# Side-chain requirements of a minibinder against dihydrofolate reductase

The target, a bacterial dihydrofolate reductase: MIGLVWAQASNGVIGRDGTLPWHLPEDLKHFRTLTAGTTVLMGRRTWESLPPRFRPLPGRRNLVLSRSQQEGVETFPDLRQALAVASGDVWVIGGAAVYQAALPFADRIVVTEIREAFEGDTRAPELRRPPDSVGDWQESSTGLHYRFLNWDGHSAEKAP

The starting binder, a 63-residue helical protein: SLAEILKEVFEDDPEFYLLYLDIEPGLVSKETIQKGYDAYDKHIDDPDKAWDEIIEIVKEAEQ

Predicted complex (target, then binder):
Amino acid sequence: MIGLVWAQASNGVIGRDGTLPWHLPEDLKHFRTLTAGTTVLMGRRTWESLPPRFRPLPGRRNLVLSRSQQEGVETFPDLRQALAVASGDVWVIGGAAVYQAALPFADRIVVTEIREAFEGDTRAPELRRPPDSVGDWQESSTGLHYRFLNWDGHSAEKAP
Amino acid sequence: SLAEILKEVFEDDPEFYLLYLDIEPGLVSKETIQKGYDAYDKHIDDPDKAWDEIIEIVKEAEQ
């Protein structure tokens, strides 16, 4: 199973200056629960955004897309080579270019939608159909409002 | 306190609590984060003791 997971603001923003523009601890907990014991697949910039203590993310096989070898992690020059060695469940965790490249292979897409809008320089990929399930709005301990969206089964077309 | 509110979110995982603090710029200093990791590592086999020390470290940093 190949899944994509991200959080986005109501205006589609997923990042600003290599970081998240919001504080949403419930999303990090959701991410941990979703990806625990799986393989996580990310681009070089996302890998570099992890604190050194969490390079690699513990309890997960970490795969990084980069043209250059990244120290201490399995590195692949493109998505197909990374997917060829992956086994079990794989979660694509960013960034925007990797999400876009992975859409044709996705069996699941899990999105945290934040009701509030944020300024940012990086946006979520556009999805071609509505989610299969829409969770209820919840209020974060930080005061933001969020909900979970799910696309299951054939949520993306096969790559050409 | 913010320290205790965030503990409620991550109650089963003090390491991910520290990850959250580490990736969120301006919440706590790098020194505070490192003290938290050291406390976690010191008490790897005693999560309740790890939590007690981590929360005290973060509460002191909030003052």

The site centres on a target helix carrying Pro25, Glu26, Leu28, Lys29, Phe31 and Arg32. Nearby loops contribute Thr19, His23 and Leu24, the group of Pro51, Arg53, Phe54, Leu57, Pro58 and Arg60, and Ser141. All structures and binding effects described here are computed, and none is measured. Each round is compared with the baseline, the best design up to that point.

## The surface from Leu28 to the target's Phe54 loop

Round 1 introduces Glu15Leu into the binder's second helix, and the predicted effect is positive. Glu15 forms a salt bridge with target Arg53 and lies against target Phe54, whereas leucine keeps only the Phe54 contact. A nonpolar neighbour for this aromatic ring appears to be worth more than the ion pair. Leu15 enters the baseline.

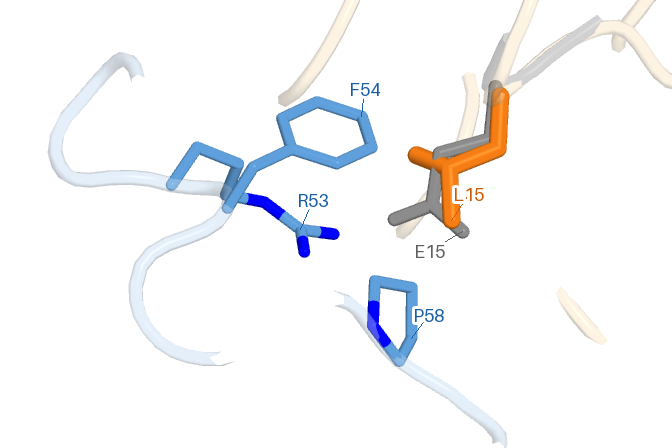
Glu15Leu beside target Arg53, Phe54 and Pro58, with the old side chain in gray, the new one in orange and target residues in blue. Dashes in these pictures mark polar contacts in a single prediction; some don't hold up in repeat predictions, and the text doesn't count them.

In round 2, Asp13Glu has a strongly negative predicted effect. Both acids, in the loop preceding the second helix, form a salt bridge with target Arg32. Binder Leu15 gains contact with target Arg53, while binder Phe16 loses target Arg60. The longer acid may displace its neighbours, although these small shifts hardly account for so large a loss.

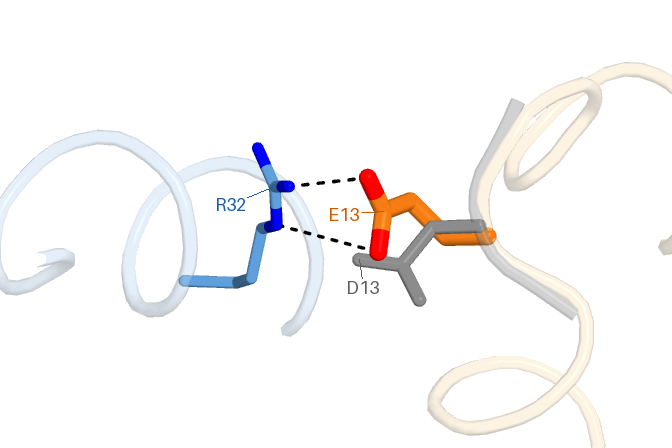
Asp13Glu beside target Arg32.

Round 3 combines Phe16Tyr/Asp41Ser, and the predicted effect is strongly negative. In the baseline, binder Phe16 sits among target Leu28, Arg32 and Arg60, and Asp41 of the third helix pairs with target Arg53. The variant cannot be placed reliably on the target. Either a poorly accommodated hydroxyl or the missing charge could be responsible.

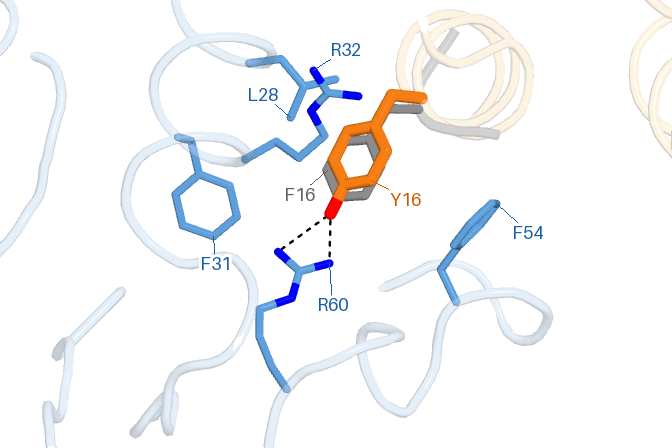
Phe16Tyr among target Leu28, Phe31, Arg32, Phe54 and Arg60.

For Asp13Trp, in round 4, the predicted effect is strongly negative. A bulky, neutral ring cannot reproduce the aspartate's salt bridge with target Arg32, and the binding mode becomes uncertain. Together with round 2, this suggests that the position needs both negative charge and a short side chain.

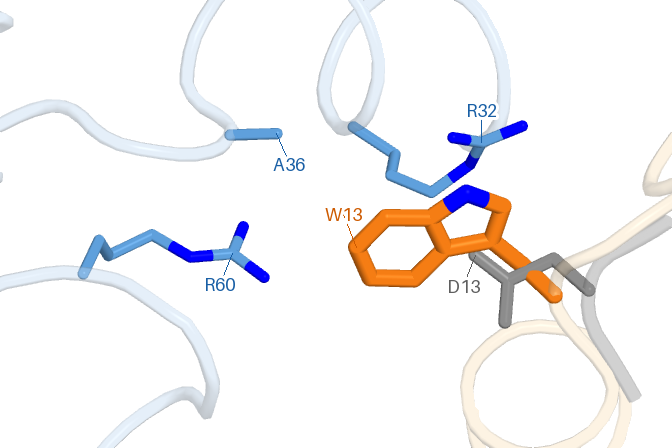
Asp13Trp near target Arg32, Ala36 and Arg60.

Round 5 makes the replacement Leu15Asn, with a negative predicted effect. Asparagine still touches target Phe54, but presents a polar amide where leucine offers hydrocarbon. As in round 1, the ring seems to prefer a nonpolar partner.

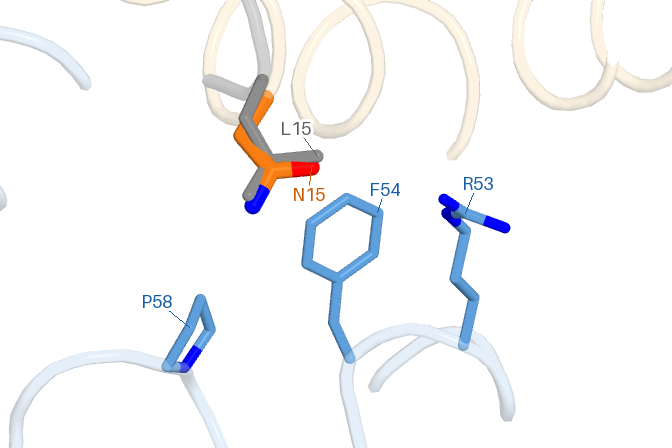
Leu15Asn beside target Arg53, Phe54 and Pro58.

The predicted effect of Leu19Tyr, in round 6, is negative. Binder Leu19, on the second helix, meets target Leu28, Pro51 and Phe54. Tyrosine retains these and reaches target Leu57, while binder Phe16 gains target Phe54. The added contacts bring no benefit, perhaps because a rigid ring with a hydroxyl fits this hydrophobic surface less well.

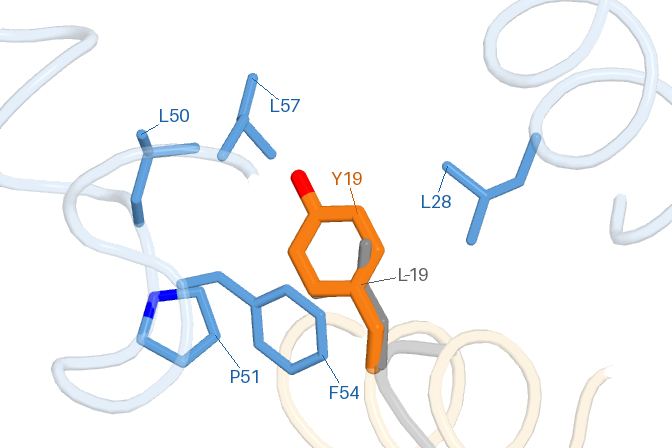
Leu19Tyr among target Leu28, Leu50, Pro51, Phe54 and Leu57.

Round 7 pairs Phe10Ala/Phe16Asp, and the predicted effect is strongly negative. Binder Phe10, on the first helix, normally covers target Pro25, Leu28 and Lys29, with binder Phe16 on Leu28 as well. Without these rings, no dependable arrangement of the complex emerges. Lost hydrophobic cover is a likely cause, though the replacements cannot be judged separately.

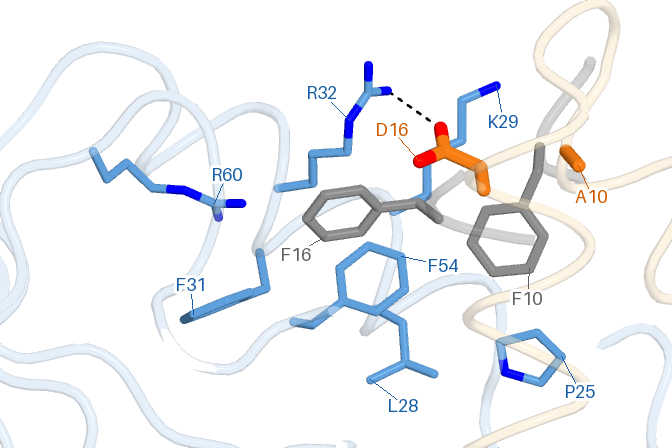
Phe10Ala/Phe16Asp with target Pro25, Leu28, Lys29, Phe31, Arg32, Phe54 and Arg60.

## The target's His23 and Pro25

In round 8, Glu24Ser yields a positive predicted effect. Glu24, in the loop after the binder's second helix, rests against target His23 and hydrogen bonds to it, whereas serine only grazes it. The contacts do not explain the gain, although an exposed hydrogen bond often contributes little because water competes for it. Ser24 is carried forward.

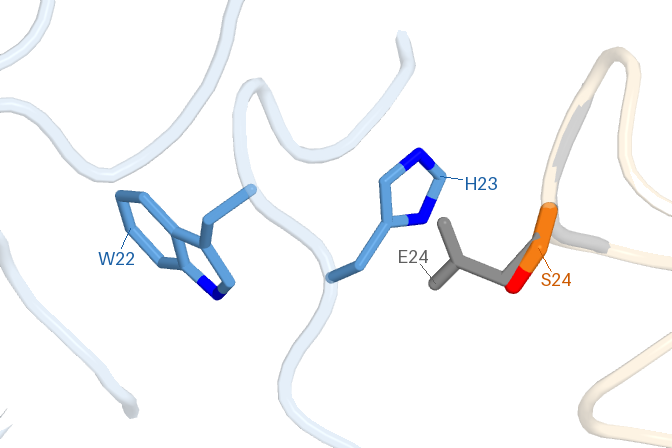
Glu24Ser beside target Trp22 and His23.

Round 9 introduces Phe10Ile/Tyr20Phe, for which the predicted effect is strongly negative. On the second helix, Phe20 adds target His23 and Leu24 to the tyrosine's contacts with Pro25 and Leu28. Ile10, however, keeps target Pro25 while losing Leu28 and Lys29. Binder Val9 also loses its contact and backbone hydrogen bond with target Lys29, and binder Phe16 loses target Arg60. This pattern points to the smaller residue at position 10, without isolating it.

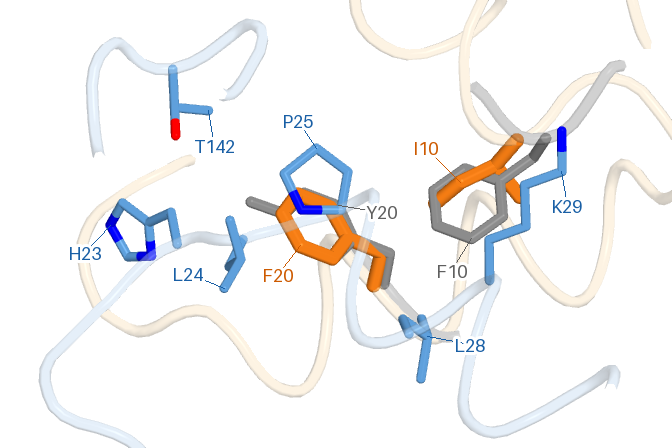
Phe10Ile/Tyr20Phe with target His23, Leu24, Pro25, Leu28, Lys29 and Thr142.

## The target's Arg53 and the 25–32 helix

A strongly negative effect is predicted for Tyr37Leu in round 10. From the binder's third helix, Tyr37 lies against target Arg53 and Phe54, but leucine reaches only Arg53. Binder Asp12 also loses its salt bridge with target Arg32. In this baseline, the aromatic ring may help to hold the binder's orientation.

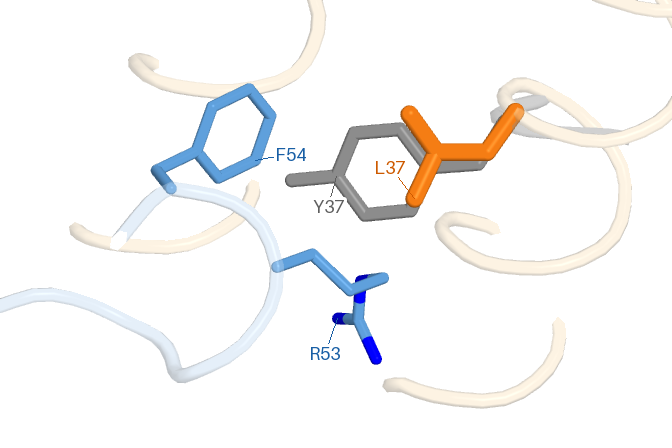
Tyr37Leu beside target Arg53 and Phe54.

Round 11 applies Phe16Leu/Asp41Arg, and the predicted effect is strongly negative. Leu16 keeps target Leu28 and Arg32 and gains Lys29, but misses Phe31 and Arg60, which phenylalanine can reach. Arg41 finds no lasting partner, and target Arg53 bonds to binder Asp22 and Gln34 instead. A poorly filled pocket and a positive charge near Arg53 may each contribute.

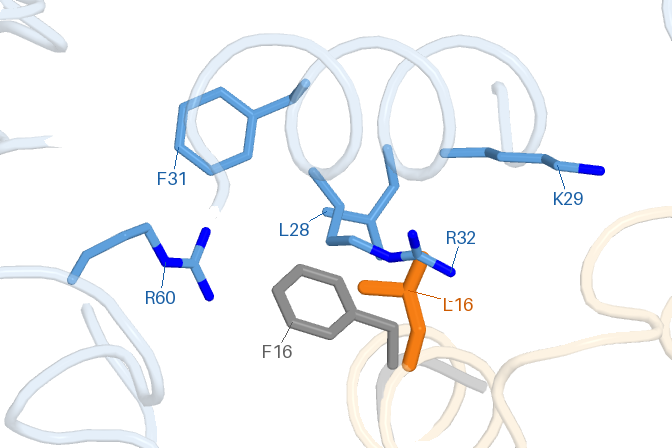
Phe16Leu among target Leu28, Lys29, Phe31, Arg32 and Arg60.

With Val9Tyr, in round 12, the predicted effect is strongly negative. On the first helix, tyrosine retains the valine's contacts with target Pro25, Glu26 and Lys29, reaches Ser141 and hydrogen bonds to Glu26. The backbone hydrogen bond to Lys29 disappears, however, suggesting that the large ring hinders close approach of the helices.

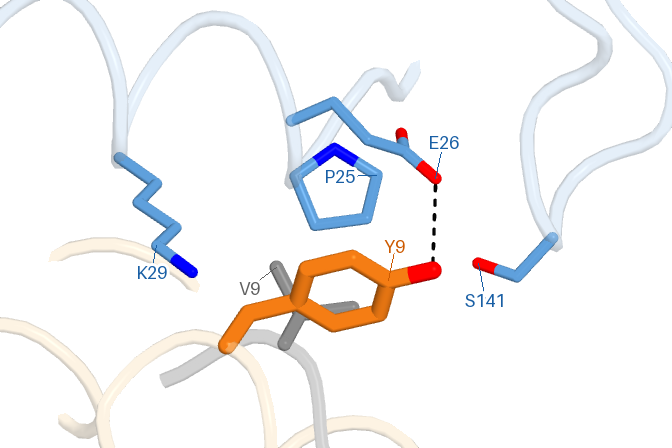
Val9Tyr beside target Pro25, Glu26, Lys29 and Ser141.

## The surroundings of target Leu28

Round 13 combines Leu6Ile/Tyr20Phe, and the predicted effect is positive. Ile6, on the first helix, has less contact with target Pro25 than leucine does, while Phe20 again spans target His23, Leu24, Pro25 and Leu28. Binder Ile5 gains target Ser141 and binder Ser24 settles against target His23, although binder Asp12 loses its salt bridge. Removing the hydroxyl may let the ring sit closer, but neither replacement is tested alone. Both join the baseline, which strengthens the suspicion that Phe10Ile causes the loss in round 9.

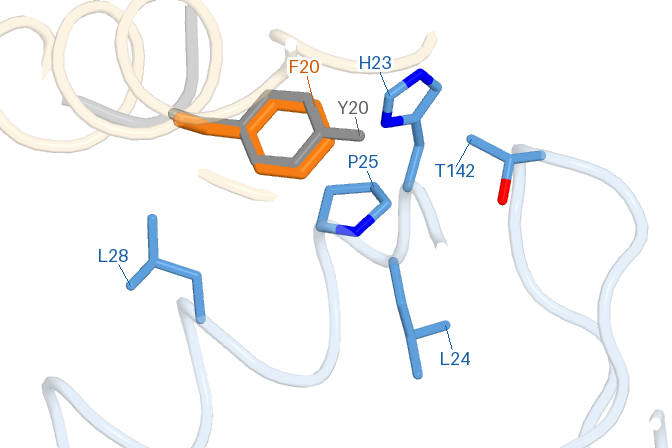
Tyr20Phe with target His23, Leu24, Pro25, Leu28 and Thr142.

In round 14, Phe16Trp/Glu62Met gives a positive predicted effect. In this baseline, binder Phe16 touches target Leu28 and Arg32; tryptophan extends to Phe31 and Arg60, and binder Ile23 gains target Leu28. Position 62, on the fourth helix, stays clear of the target with either residue. Fuller occupation of the pocket is the more plausible explanation, although an indirect contribution from methionine remains possible. Both replacements are retained.

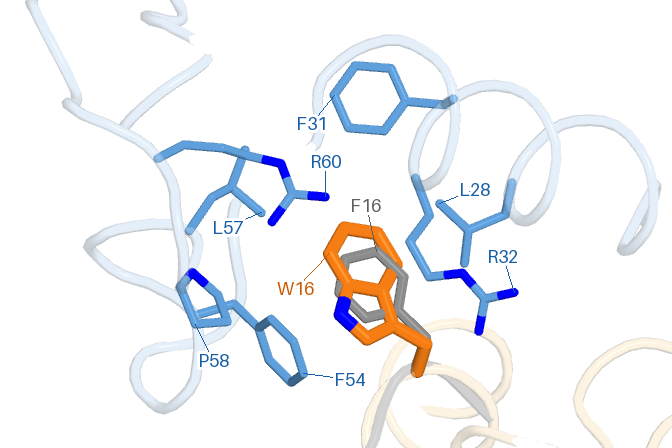
Phe16Trp among target Leu28, Phe31, Arg32, Phe54, Leu57, Pro58 and Arg60.

## The flanking loops of the target

Round 15 introduces Ile5Lys/Tyr37Leu, and the predicted effect is essentially neutral, so the baseline stands. Lys5 largely gives up the isoleucine's contact with target Ser141, and Leu37 again keeps target Arg53 but loses Phe54. Binder Pro25 gains a backbone hydrogen bond to target His23. The contrast with round 10 may mean that the present interface depends less on Tyr37, or that lysine compensates.

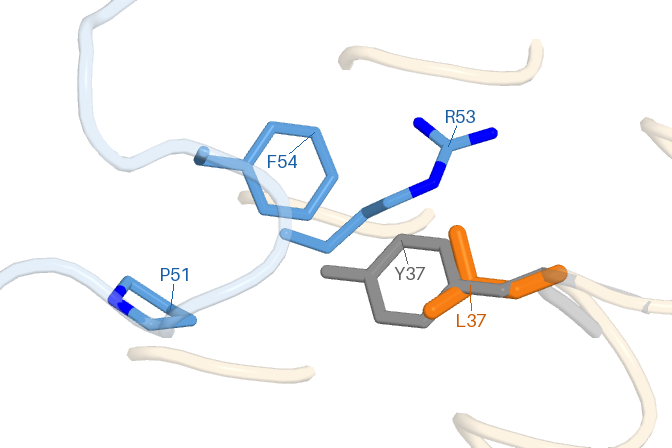
Tyr37Leu near target Pro51, Arg53 and Phe54.

For Tyr37Arg, in round 16, the predicted effect is negative. Arginine trades the ring's contacts with target Arg53 and Phe54 for a hydrogen bond to the Arg53 backbone. Binder Leu15 and Trp16 gain target Pro58 and binder Leu18 gains target Phe54, but binder Asp41 loses its salt bridge with Arg53. The added positive charge may disturb that pair.

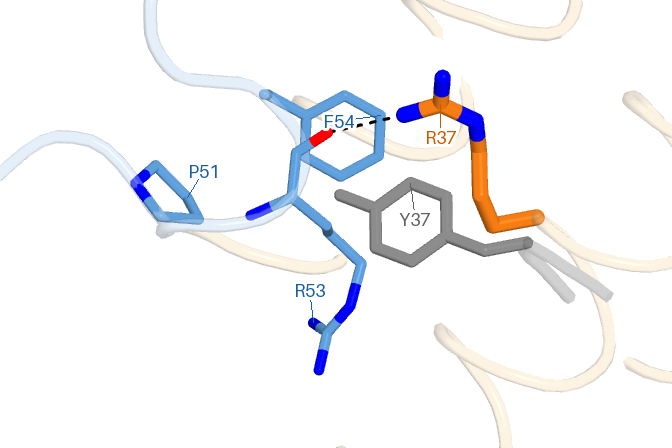
Tyr37Arg near target Pro51, Arg53 and Phe54.

Round 17 makes the binder replacement Pro25Gln, which leaves predicted binding about the same. The loop proline touches target Thr19, whereas glutamine makes a backbone hydrogen bond to target His23. These peripheral interactions seem interchangeable, and proline stays in the baseline.

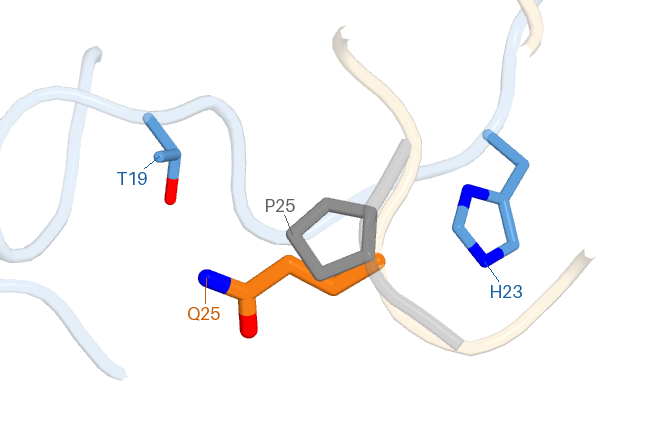
Binder Pro25Gln beside target Thr19 and His23.

In round 18, Asp12Gln/Phe20Glu has a strongly negative predicted effect. Binder Asp12 is by now only marginally in contact with target Arg32, and glutamine has no persistent partner. Glu20 hydrogen bonds to target His23 and the Leu24 backbone and still touches Pro25 and Leu28, while binder Ile23 loses target Leu28. Placing a charge on this nonpolar patch probably costs more than the bonds repay, though Gln12 may share responsibility.

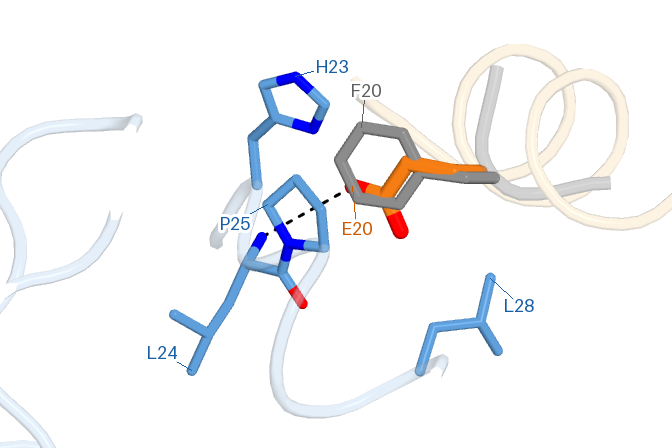
Phe20Glu with target His23, Leu24, Pro25 and Leu28.

## The resulting interface

The best design is that of round 14, carrying Leu6Ile/Glu15Leu/Phe16Trp/Tyr20Phe/Glu24Ser/Glu62Met. Its interface is modelled with confidence, and its predicted binding is far better than that of the starting design.

Its sequence is: SLAEIIKEVFEDDPLWYLLFLDISPGLVSKETIQKGYDAYDKHIDDPDKAWDEIIEIVKEAMQ

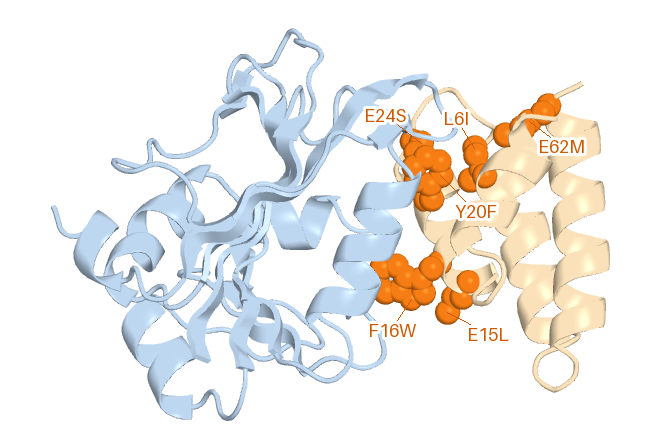
The whole final complex, with the target in pale blue, the binder in pale orange and side chains that differ from the start as orange spheres.

The predictions favor a hydrophobic centre around target Leu28, formed by binder Phe10, Trp16, Leu19, Phe20 and Ile23. Positions 10, 16 and 20 appear to need aromatic side chains, although that evidence comes from paired replacements. Size is not useful everywhere: valine is preferred to tyrosine at binder position 9, and leucine to tyrosine at position 19. Target Phe54 is best served by a nonpolar residue at binder position 15, supported by Tyr37, whose importance seems to vary with context.

At the rim, the predictions favor a short acid at binder position 13 for target Arg32 and, less certainly, Asp41 for target Arg53. Serine is preferred to glutamate at binder position 24, and the neighbouring position 25 tolerates glutamine. They weigh against small or charged residues in the hydrophobic centre, positive charges near target Arg53, and polar contacts gained at the expense of a close nonpolar fit.